Scientist: The target is isochorismatase domain-containing protein 1.

Target sequence: MAHFRPGRLNAKSTLLMLCDVQTRFSEVVSFFPSVSFVANRMVRASTILDLPVIATEQNPLRLGATVPEVGLDELVTSGRASVYPKTKFSMMIPEVVRDLERMKPKSVVVFGLEAHVCVQQTVLDLLARGDVEVHVLTDGTSSQRTFDRQTAFERMKQAGAFLTTSESALFDMLENSADNPHFKPISNLCKQLPPDTGIPFQK

Starting minibinder sequence: MSELPALSPEEIAEEFAALGVPLTAEEFADVYRRYFAPFPKELASVSREELLERIRTVAKRVAAELRRRR

Modelled complex:
């Protein structure tokens, strides 16, 4: 029997999944500055909210490492992030599956590249498991062509993913401005003016 | 003339040690299987400088992993 799932996020049970935000993509992906900005915002939020991070890099000898402005190296050094190279398009490689089975998050927040390839395949694999709710950060997810990105968002939403934005996801995890010591650091983080996402308004 | 990787697996292991991340044989086999073995064509074609940069990145990640296990 299907149950209503409102898609609320709780910091204590949320995993961040950072997909392939690599140097070679910075030259070709539409609205890449928004992707790298949101990835950095989420990396910084992970230290504030104590969120684990799993990142992947597609064929990094060819495509390069995660771009330095994301700030992933500091997270790896501190032990908050695990980073795995892959040849599979989906992030759901054996190492990631084992991490998920150990962590048992209620929710994952996915962002990165490319929306219609690695991100979409990851989201569909996660949803097929049925044991985790999947959120996609639309302001942190893109493709070389905006048409591919838009179609991928619709496909993932149709499959049961929650489409959201980085600010909305972070404030959902905060819940309350009055009794949360993380409110001020997160609020300050979200005051930085984001780059254009290129996501159109509905006519 | 056959195309050879810029560094042999043994030379890659030596680079980890030079970076302050010495690995046992078992640890290196696992690192190599995860970070290098899946990319044989790329290993054969990248320059020495490109491979050394990749090794530095992997060494940071492996050092963090080992700190959590040891």
């Amino acid at each position: 029997m299907a149950h209503f799932r409102p898609g609320r996020l709780n910091a204590k049970s949320t995993l961040l999944m950072l997909c392939d935000v690599q140097t070679r993509f910075s030259e070709v992906v539409s609205f890449f500055p928004s992707v790298s900005f949101v990835a950095n915002r989420m990396v910084r939020a992970s230290t504030i909210l104590d969120l684990p991070v799993i990142a992947t890099e597609q064929n990094p000898l060819r495509l390069g490492a995660t771009v330095p402005e994301v700030g992933l190296d500091e997270l790896v050094t501190s032990g908050r992030a695990s980073v795995y190279p892959k040849t599979k398009f989906s992030m759901m490689i054996p190492e990631v599956v084992r991490d998920l089975e150990r962590m048992k998050p209620k929710s994952v927040v996915v962002f990165g590249l490319e929306a219609h390839v690695c991100v979409q395949q990851t989201v569909l694999d996660l949803l097929a498991r049925g044991d985790v709710e999947v959120h996609v950060l639309t302001d942190g997810t893109s493709s070389q062509r905006t048409f591919d990105r838009q179609t991928a968002f619709e496909r993932m939403k149709q499959a049961g993913a929650f489409l959201t934005t980085s600010e909305s996801a972070l404030f959902d995890m905060l819940e309350n401005s009055a009794d949360n010591p993380h409110f001020k650091p997160i609020s300050n983080l979200c005051k930085q003016l984001p780059p254009d996402t290129g996501i159109p308004f509905q006519k | 003339m056959s195309e050879l990787p810029a560094l042999s697996p043994e030379e890659i292991a030596e680079e980890f040690a030079a970076l302050g991340v010495p690995l046992t044989a078992e640890e290196f086999a696992d690192v190599y299987r995860r970070y290098f073995a899946p990319f044989p064509k790329e290993l054969a074609s990248v320059s020495r400088e490109e491979l050394l940069e990749r090794i530095r990145t992997v060494a940071k990640r492996v050092a963090a992993e080992l700190r959590r296990r040891r």

Everything said here about binding comes from computed structures and outcomes, not from measurements.

What does F39Q do to the starting design?

Colleague: F39, in a binder loop, rests against the target's N59, P60, P85, K86 and T87. The mutant is predicted to bind far more weakly and has no reliable placement on the target. The phenyl ring probably fills the space between these two stretches of target chain, which a flexible, polar glutamine would do poorly. The starting design remains the parent.

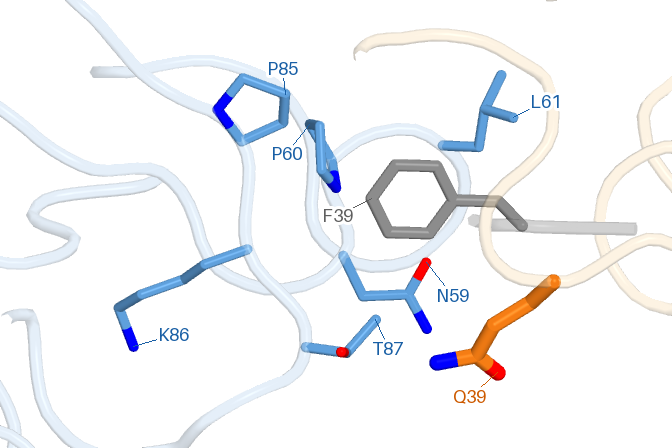
F39Q overlaid on the parent's pose near target N59, P60 and P85, with the old side chain gray, the new one orange and target residues blue. Only one of the repeated predictions is pictured each time, with dashes for its possible hydrogen bonds; only those that persist from model to model count as bonds in the text.

Scientist: What about E42D, L43I and R67P together?

Colleague: Binder E42 hydrogen-bonds to target N59, touches L61 and forms a salt bridge with R62. Binder L43 also lies against L61, and R67 hydrogen-bonds to the backbone of target T77. The modelled interface deteriorates, so the parent stays. The shorter D42 keeps both polar links but loses L61, while I43 still reaches it. P67 loses the hydrogen bond and may strain helix 4, where binder R61 leaves target V76 and gains a salt bridge with D73. Any of the edits could contribute.

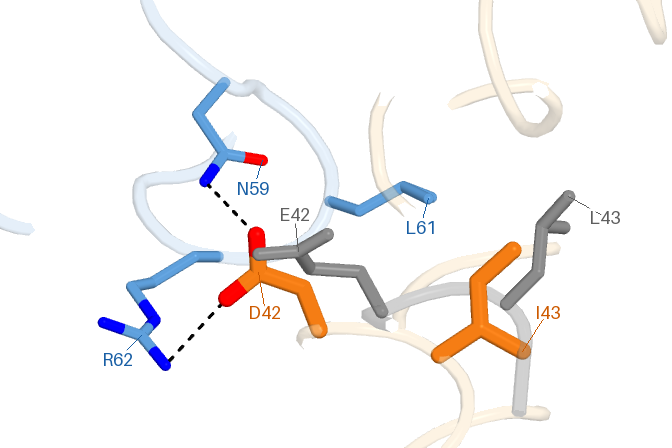
E42D and L43I beside target N59, L61 and R62.

Scientist: And F39H with R54F and R61I?

Colleague: Besides the F39 ring, this replaces two helix 4 arginines that pair with target E57. R54 also leans on target P60 and L61, and R61 on V76 and V83. The combination is computed to be strongly unfavorable, with no dependable pose, and is dropped. A more polar ring at 39 and the removal of both partners for E57 are plausible causes that this mutant cannot separate.

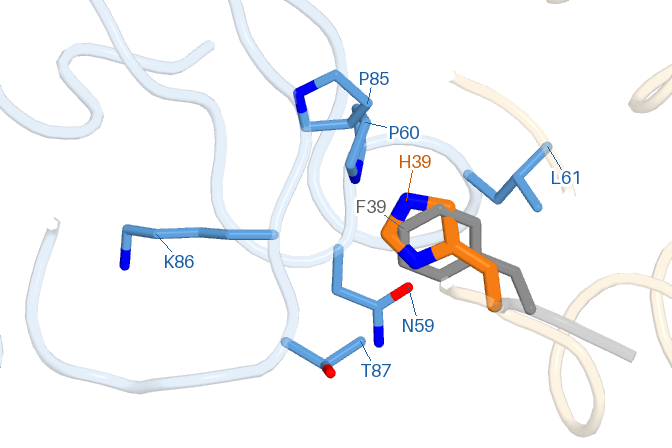
F39H among target N59, P60, P85, K86 and T87.

Scientist: How does F39Q fare alongside R67Q?

Colleague: These replace the binder's ring near target P60 and P85 and its arginine at the T77 backbone. Predicted binding is much weaker, again without a trustworthy pose, and the parent is kept. F39Q alone does as much, so all we learn of R67Q is that it offers no rescue.

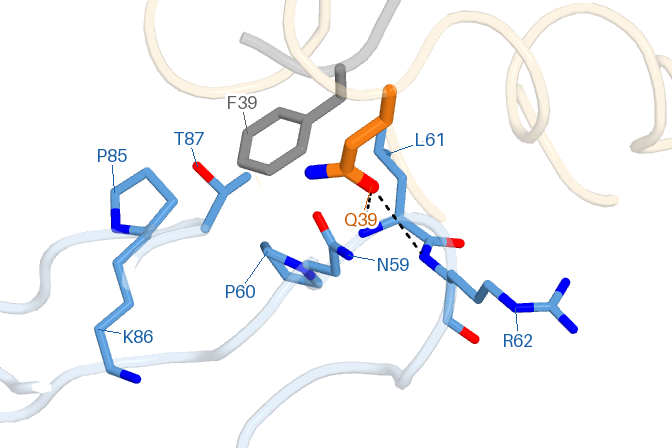
F39Q with target N59, P60, P85 and their neighbors.

Scientist: What happens with Y32W and R34I?

Colleague: Both are in the binder's helix 2. Y32 has no lasting contact with the target, and R34 only grazes target P85 and E95. The modelled interface improves greatly, making this the new parent. I34 settles against P85 and E95, and binder R33 gains a salt bridge with E95. A compact hydrophobic side chain may suit the proline ring and the carbon stem of the glutamate, leaving the charge to R33. W32 stays off the target, but it could help from within the binder, so the credit belongs to the pair.

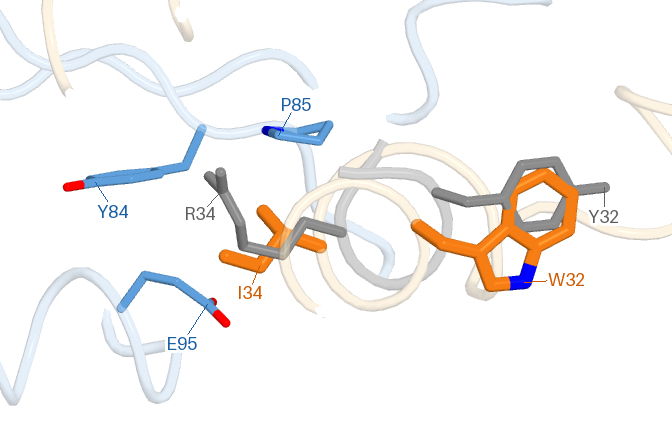
R34I and Y32W near target Y84, P85 and E95.

Scientist: What do E42H, R54H and R61M do to that parent?

Colleague: Binder E42 engages target N59, L61 and R62, while binder R54 and R61 pair with E57 and cover nearby hydrophobic residues. This mutant is predicted to bind far more weakly, and its position is uncertain, so it is set aside. Histidine is mostly neutral and methionine is uncharged, so the likely cost is giving up these charge pairs all at once.

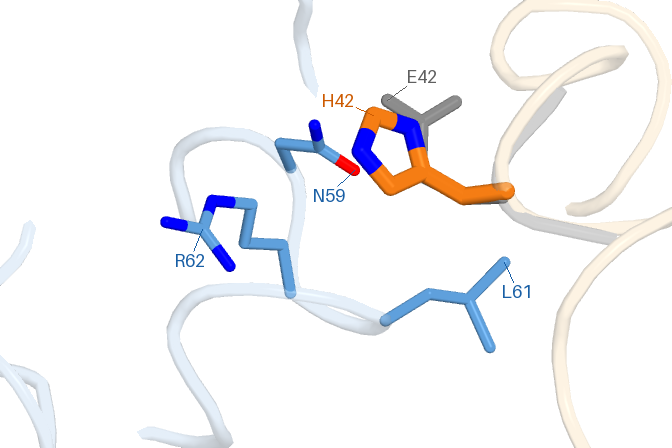
E42H next to target N59, L61 and R62.

Scientist: What about S8T, I34R and R54Y?

Colleague: Binder S8 is in a loop with no steady hold on the target. I34 sits on target P85 and E95, and R54 contacts E57, P60 and L61. The set is computed to be unfavorable, and the parent stands. R34 only skims its partners, and the salt bridge from binder R33 to E95 disappears, as do the hydrogen bonds from binder R67 and R68 to target T77 and S82. Y54 keeps P60 and L61 without the salt bridge, and binder F39 picks up L61. Looser packing along helix 2 may be responsible, though this mutant alone cannot show it.

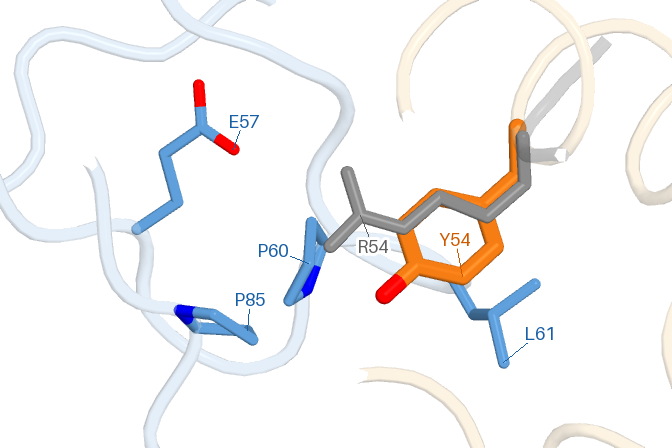
R54Y with target E57, P60, L61 and P85.

Scientist: And P38A, L43F and R68A?

Colleague: Binder P38 brushes target T87, L43 rests on L61, and R68 hydrogen-bonds to S82. The modelled interface deteriorates sharply, leaving no credible pose, and none of the edits is kept. Alanine could loosen the loop that presents F39, phenylalanine could crowd target L61, and A68 cannot make the side-chain hydrogen bond. Which matters most is unresolved.

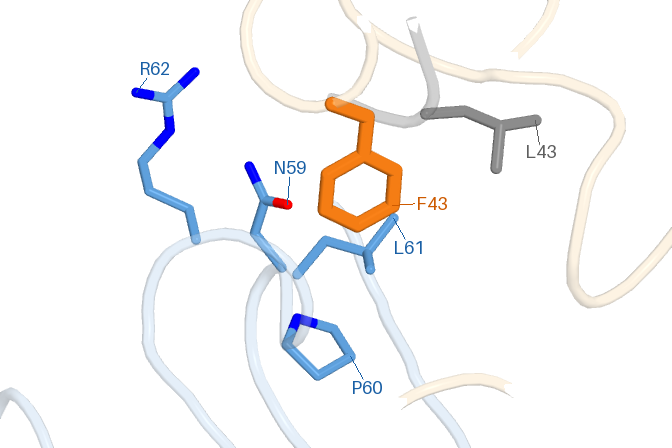
L43F overlaid on the parent's pose beside target N59, P60, L61 and R62.

Scientist: What does R54Y do by itself?

Colleague: Binder R54 has its salt bridge with target E57 and lies across P60 and L61. With tyrosine there, the design is predicted to bind more tightly and becomes the parent. Y54 gives up the salt bridge but stays on P60 and L61, where a flat, rigid ring probably covers the nonpolar surface better. Binder R61 still pairs with E57. This also suggests that the earlier loss with S8T and I34R comes from those edits, more likely the one at 34.

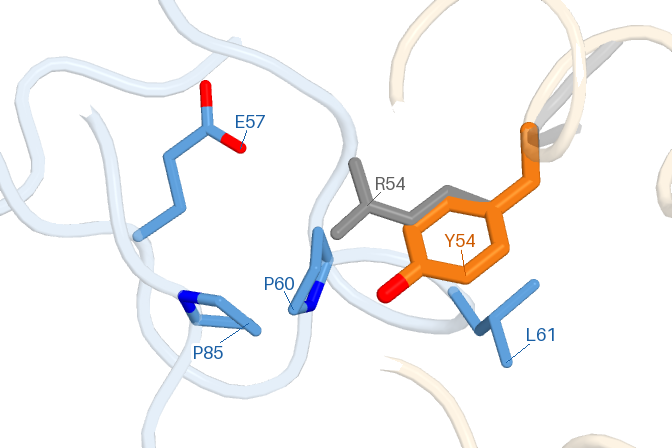
R54Y beside target E57, P60 and L61.

Scientist: How about L43V, K60P and V62A?

Colleague: Binder L43 lies on target L61, binder K60 forms a salt bridge with target D73, and binder V62 makes no regular target contact. Together the edits are computed to be favorable, and all pass into the new parent. V43 now only grazes L61, and the binder's P60 loses the salt bridge and just brushes target V76. Further along helix 4, binder A64 eases off V76, E65 gains a hydrogen bond to target Y84, and R68 presses against S82, though it also nears the positive R102. Proline may bend the helix and reseat its end, but the edited residues' own contacts do not explain the gain, and none is isolated.

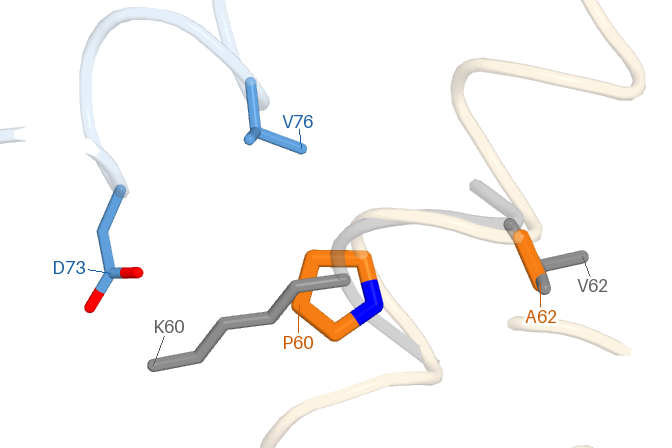
K60P and V62A near target D73 and V76.

Scientist: What comes of L4G, A25E and T57I?

Colleague: Binder L4 and A25 have no stable target contacts, and T57 in helix 4 lightly touches target A65. Predicted binding is essentially unchanged, so the parent stays. I57 sits more fully against A65, while G4 and E25 remain off the target. The extra contact with so small a side chain may be worth little, or the other edits may offset it.

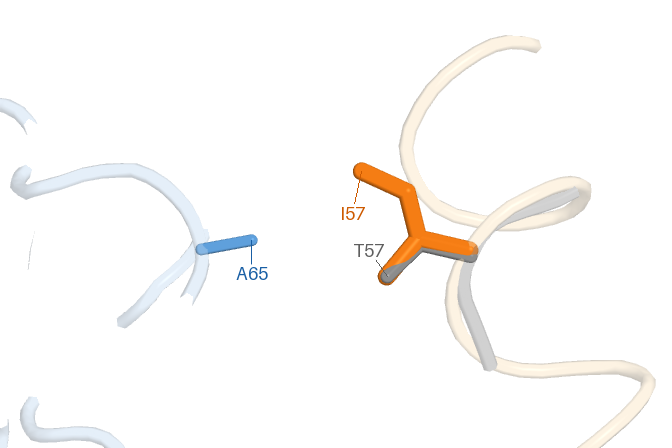
T57I beside target A65.

Scientist: And A6P with R69Q?

Colleague: Binder A6 is in a loop off the interface, and R69 lies near target R98, positive beside positive. The pair is computed to be about neutral and is not adopted. P6 makes no steady contact, and Q69 removes the like-charge pairing but only skims R98.

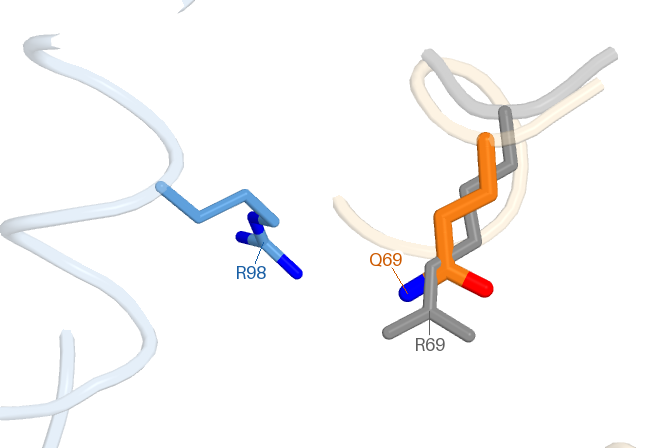
R69Q near target R98.

Scientist: What if R69Q comes with A13V and S45A?

Colleague: Binder A13 in helix 1 and S45 in helix 3 have no persistent target contacts, and R69 is the charge near target R98. The modelled interface holds about level, and so the parent is retained. Neither V13 nor A45 engages the target, and Q69 again touches R98 lightly, so there is apparently little new to gain from.

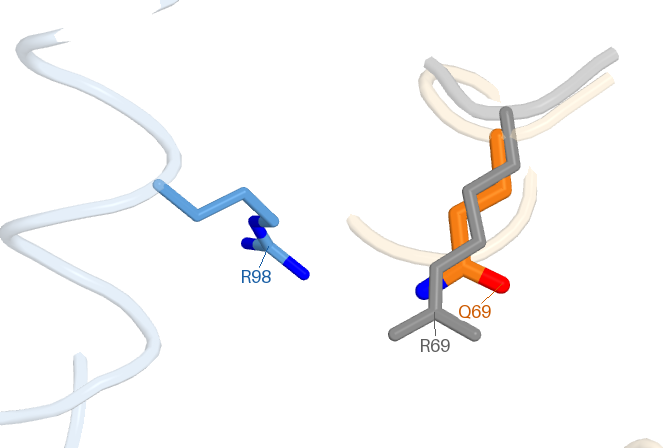
R69Q and the neighboring target R98.

Scientist: What about Y54V, R61Y and A64L?

Colleague: All lie on the binder's helix 4. Y54 covers target P60 and L61, R61 pairs with E57 and rests on V76 and V83, and A64 grazes V76. The mutant is predicted to bind much more weakly and is discarded. V54 reaches L61 but not P60, and Y61 keeps the hydrophobic contacts without the salt bridge. L64 meets target G79, and binder R68 shifts from S82 to the G79 backbone, while F39 gains L61. Uncovering P60 and leaving E57 unpaired are likely costs, and the bulkier leucine may displace the helix. Every mutant that replaces R61 fares badly in the predictions, though always with other edits present.

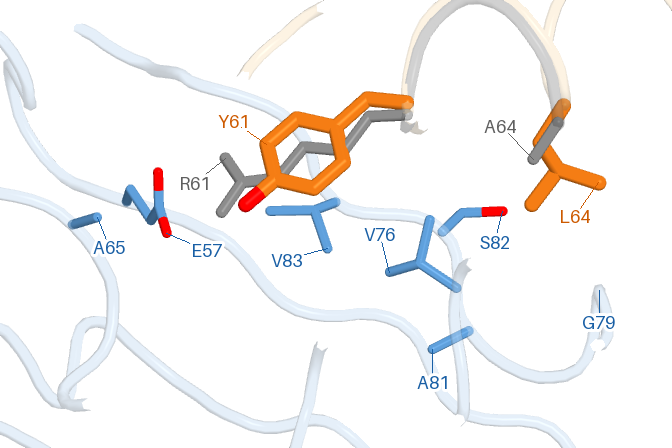
R61Y and A64L near target E57, V76, G79 and V83.

Scientist: What does R69Q do alone?

Colleague: Binder R69, near the chain's end, faces the like charge of target R98. Predicted binding stays about the same, and the parent is unchanged. Q69 makes only a glancing contact with R98. As in the combinations, the repulsion seems to cost little, perhaps because water screens these flexible side chains.

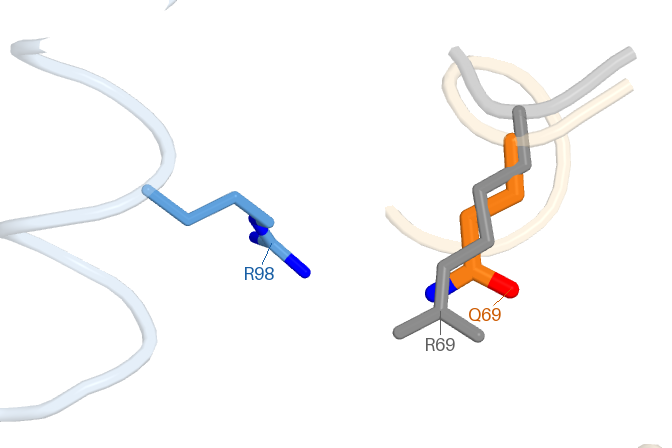
The single edit R69Q beside target R98.

Scientist: Which design comes out best overall?

Colleague: The parent carrying Y32W, R34I, L43V, R54Y, K60P and V62A. It is predicted to bind far more tightly than the starting design, with a confidently modelled interface.

Final sequence: MSELPALSPEEIAEEFAALGVPLTAEEFADVWRIYFAPFPKEVASVSREELLEYIRTVAPRAAAELRRRR

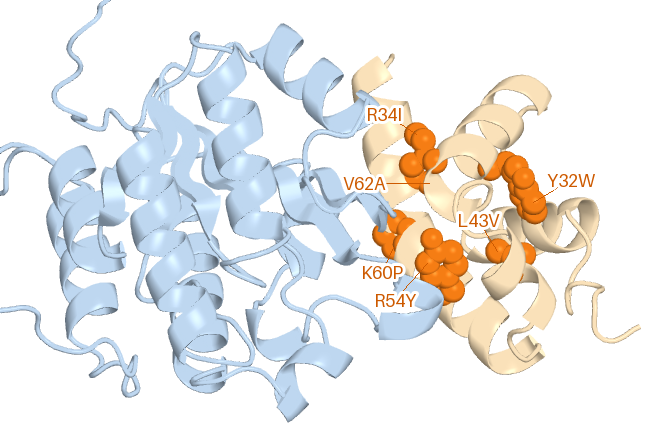
The final complex, with the target pale blue, the binder pale orange and side chains that differ from the start shown as orange spheres.

Scientist: So what does this target want from a binder?

Colleague: The predictions favor nonpolar cover around the target's P60, L61 and P85. The clearest cases are binder phenylalanine at 39 and tyrosine at 54, supported by Y35 on P85 and V46 on L61. Isoleucine at 34, beside target E95, is favored in company with W32.

Around that patch they favor complementary charges: binder R33 for target E95, E42 for R62 and N59, and R61 for E57, with its stem against V76 and V83. Binder E65 reaches target Y84 and R98, and R68 reaches S82. Individual salt bridges can be spared, as at binder 54 and 60, and removing the like charge at 69 makes little difference.

The predictions argue against glutamine at binder 39 and against removing both partners of target E57. More tentatively, since these edits come in groups, they also disfavor arginine at 34, a bulky ring at 43 and proline at 67.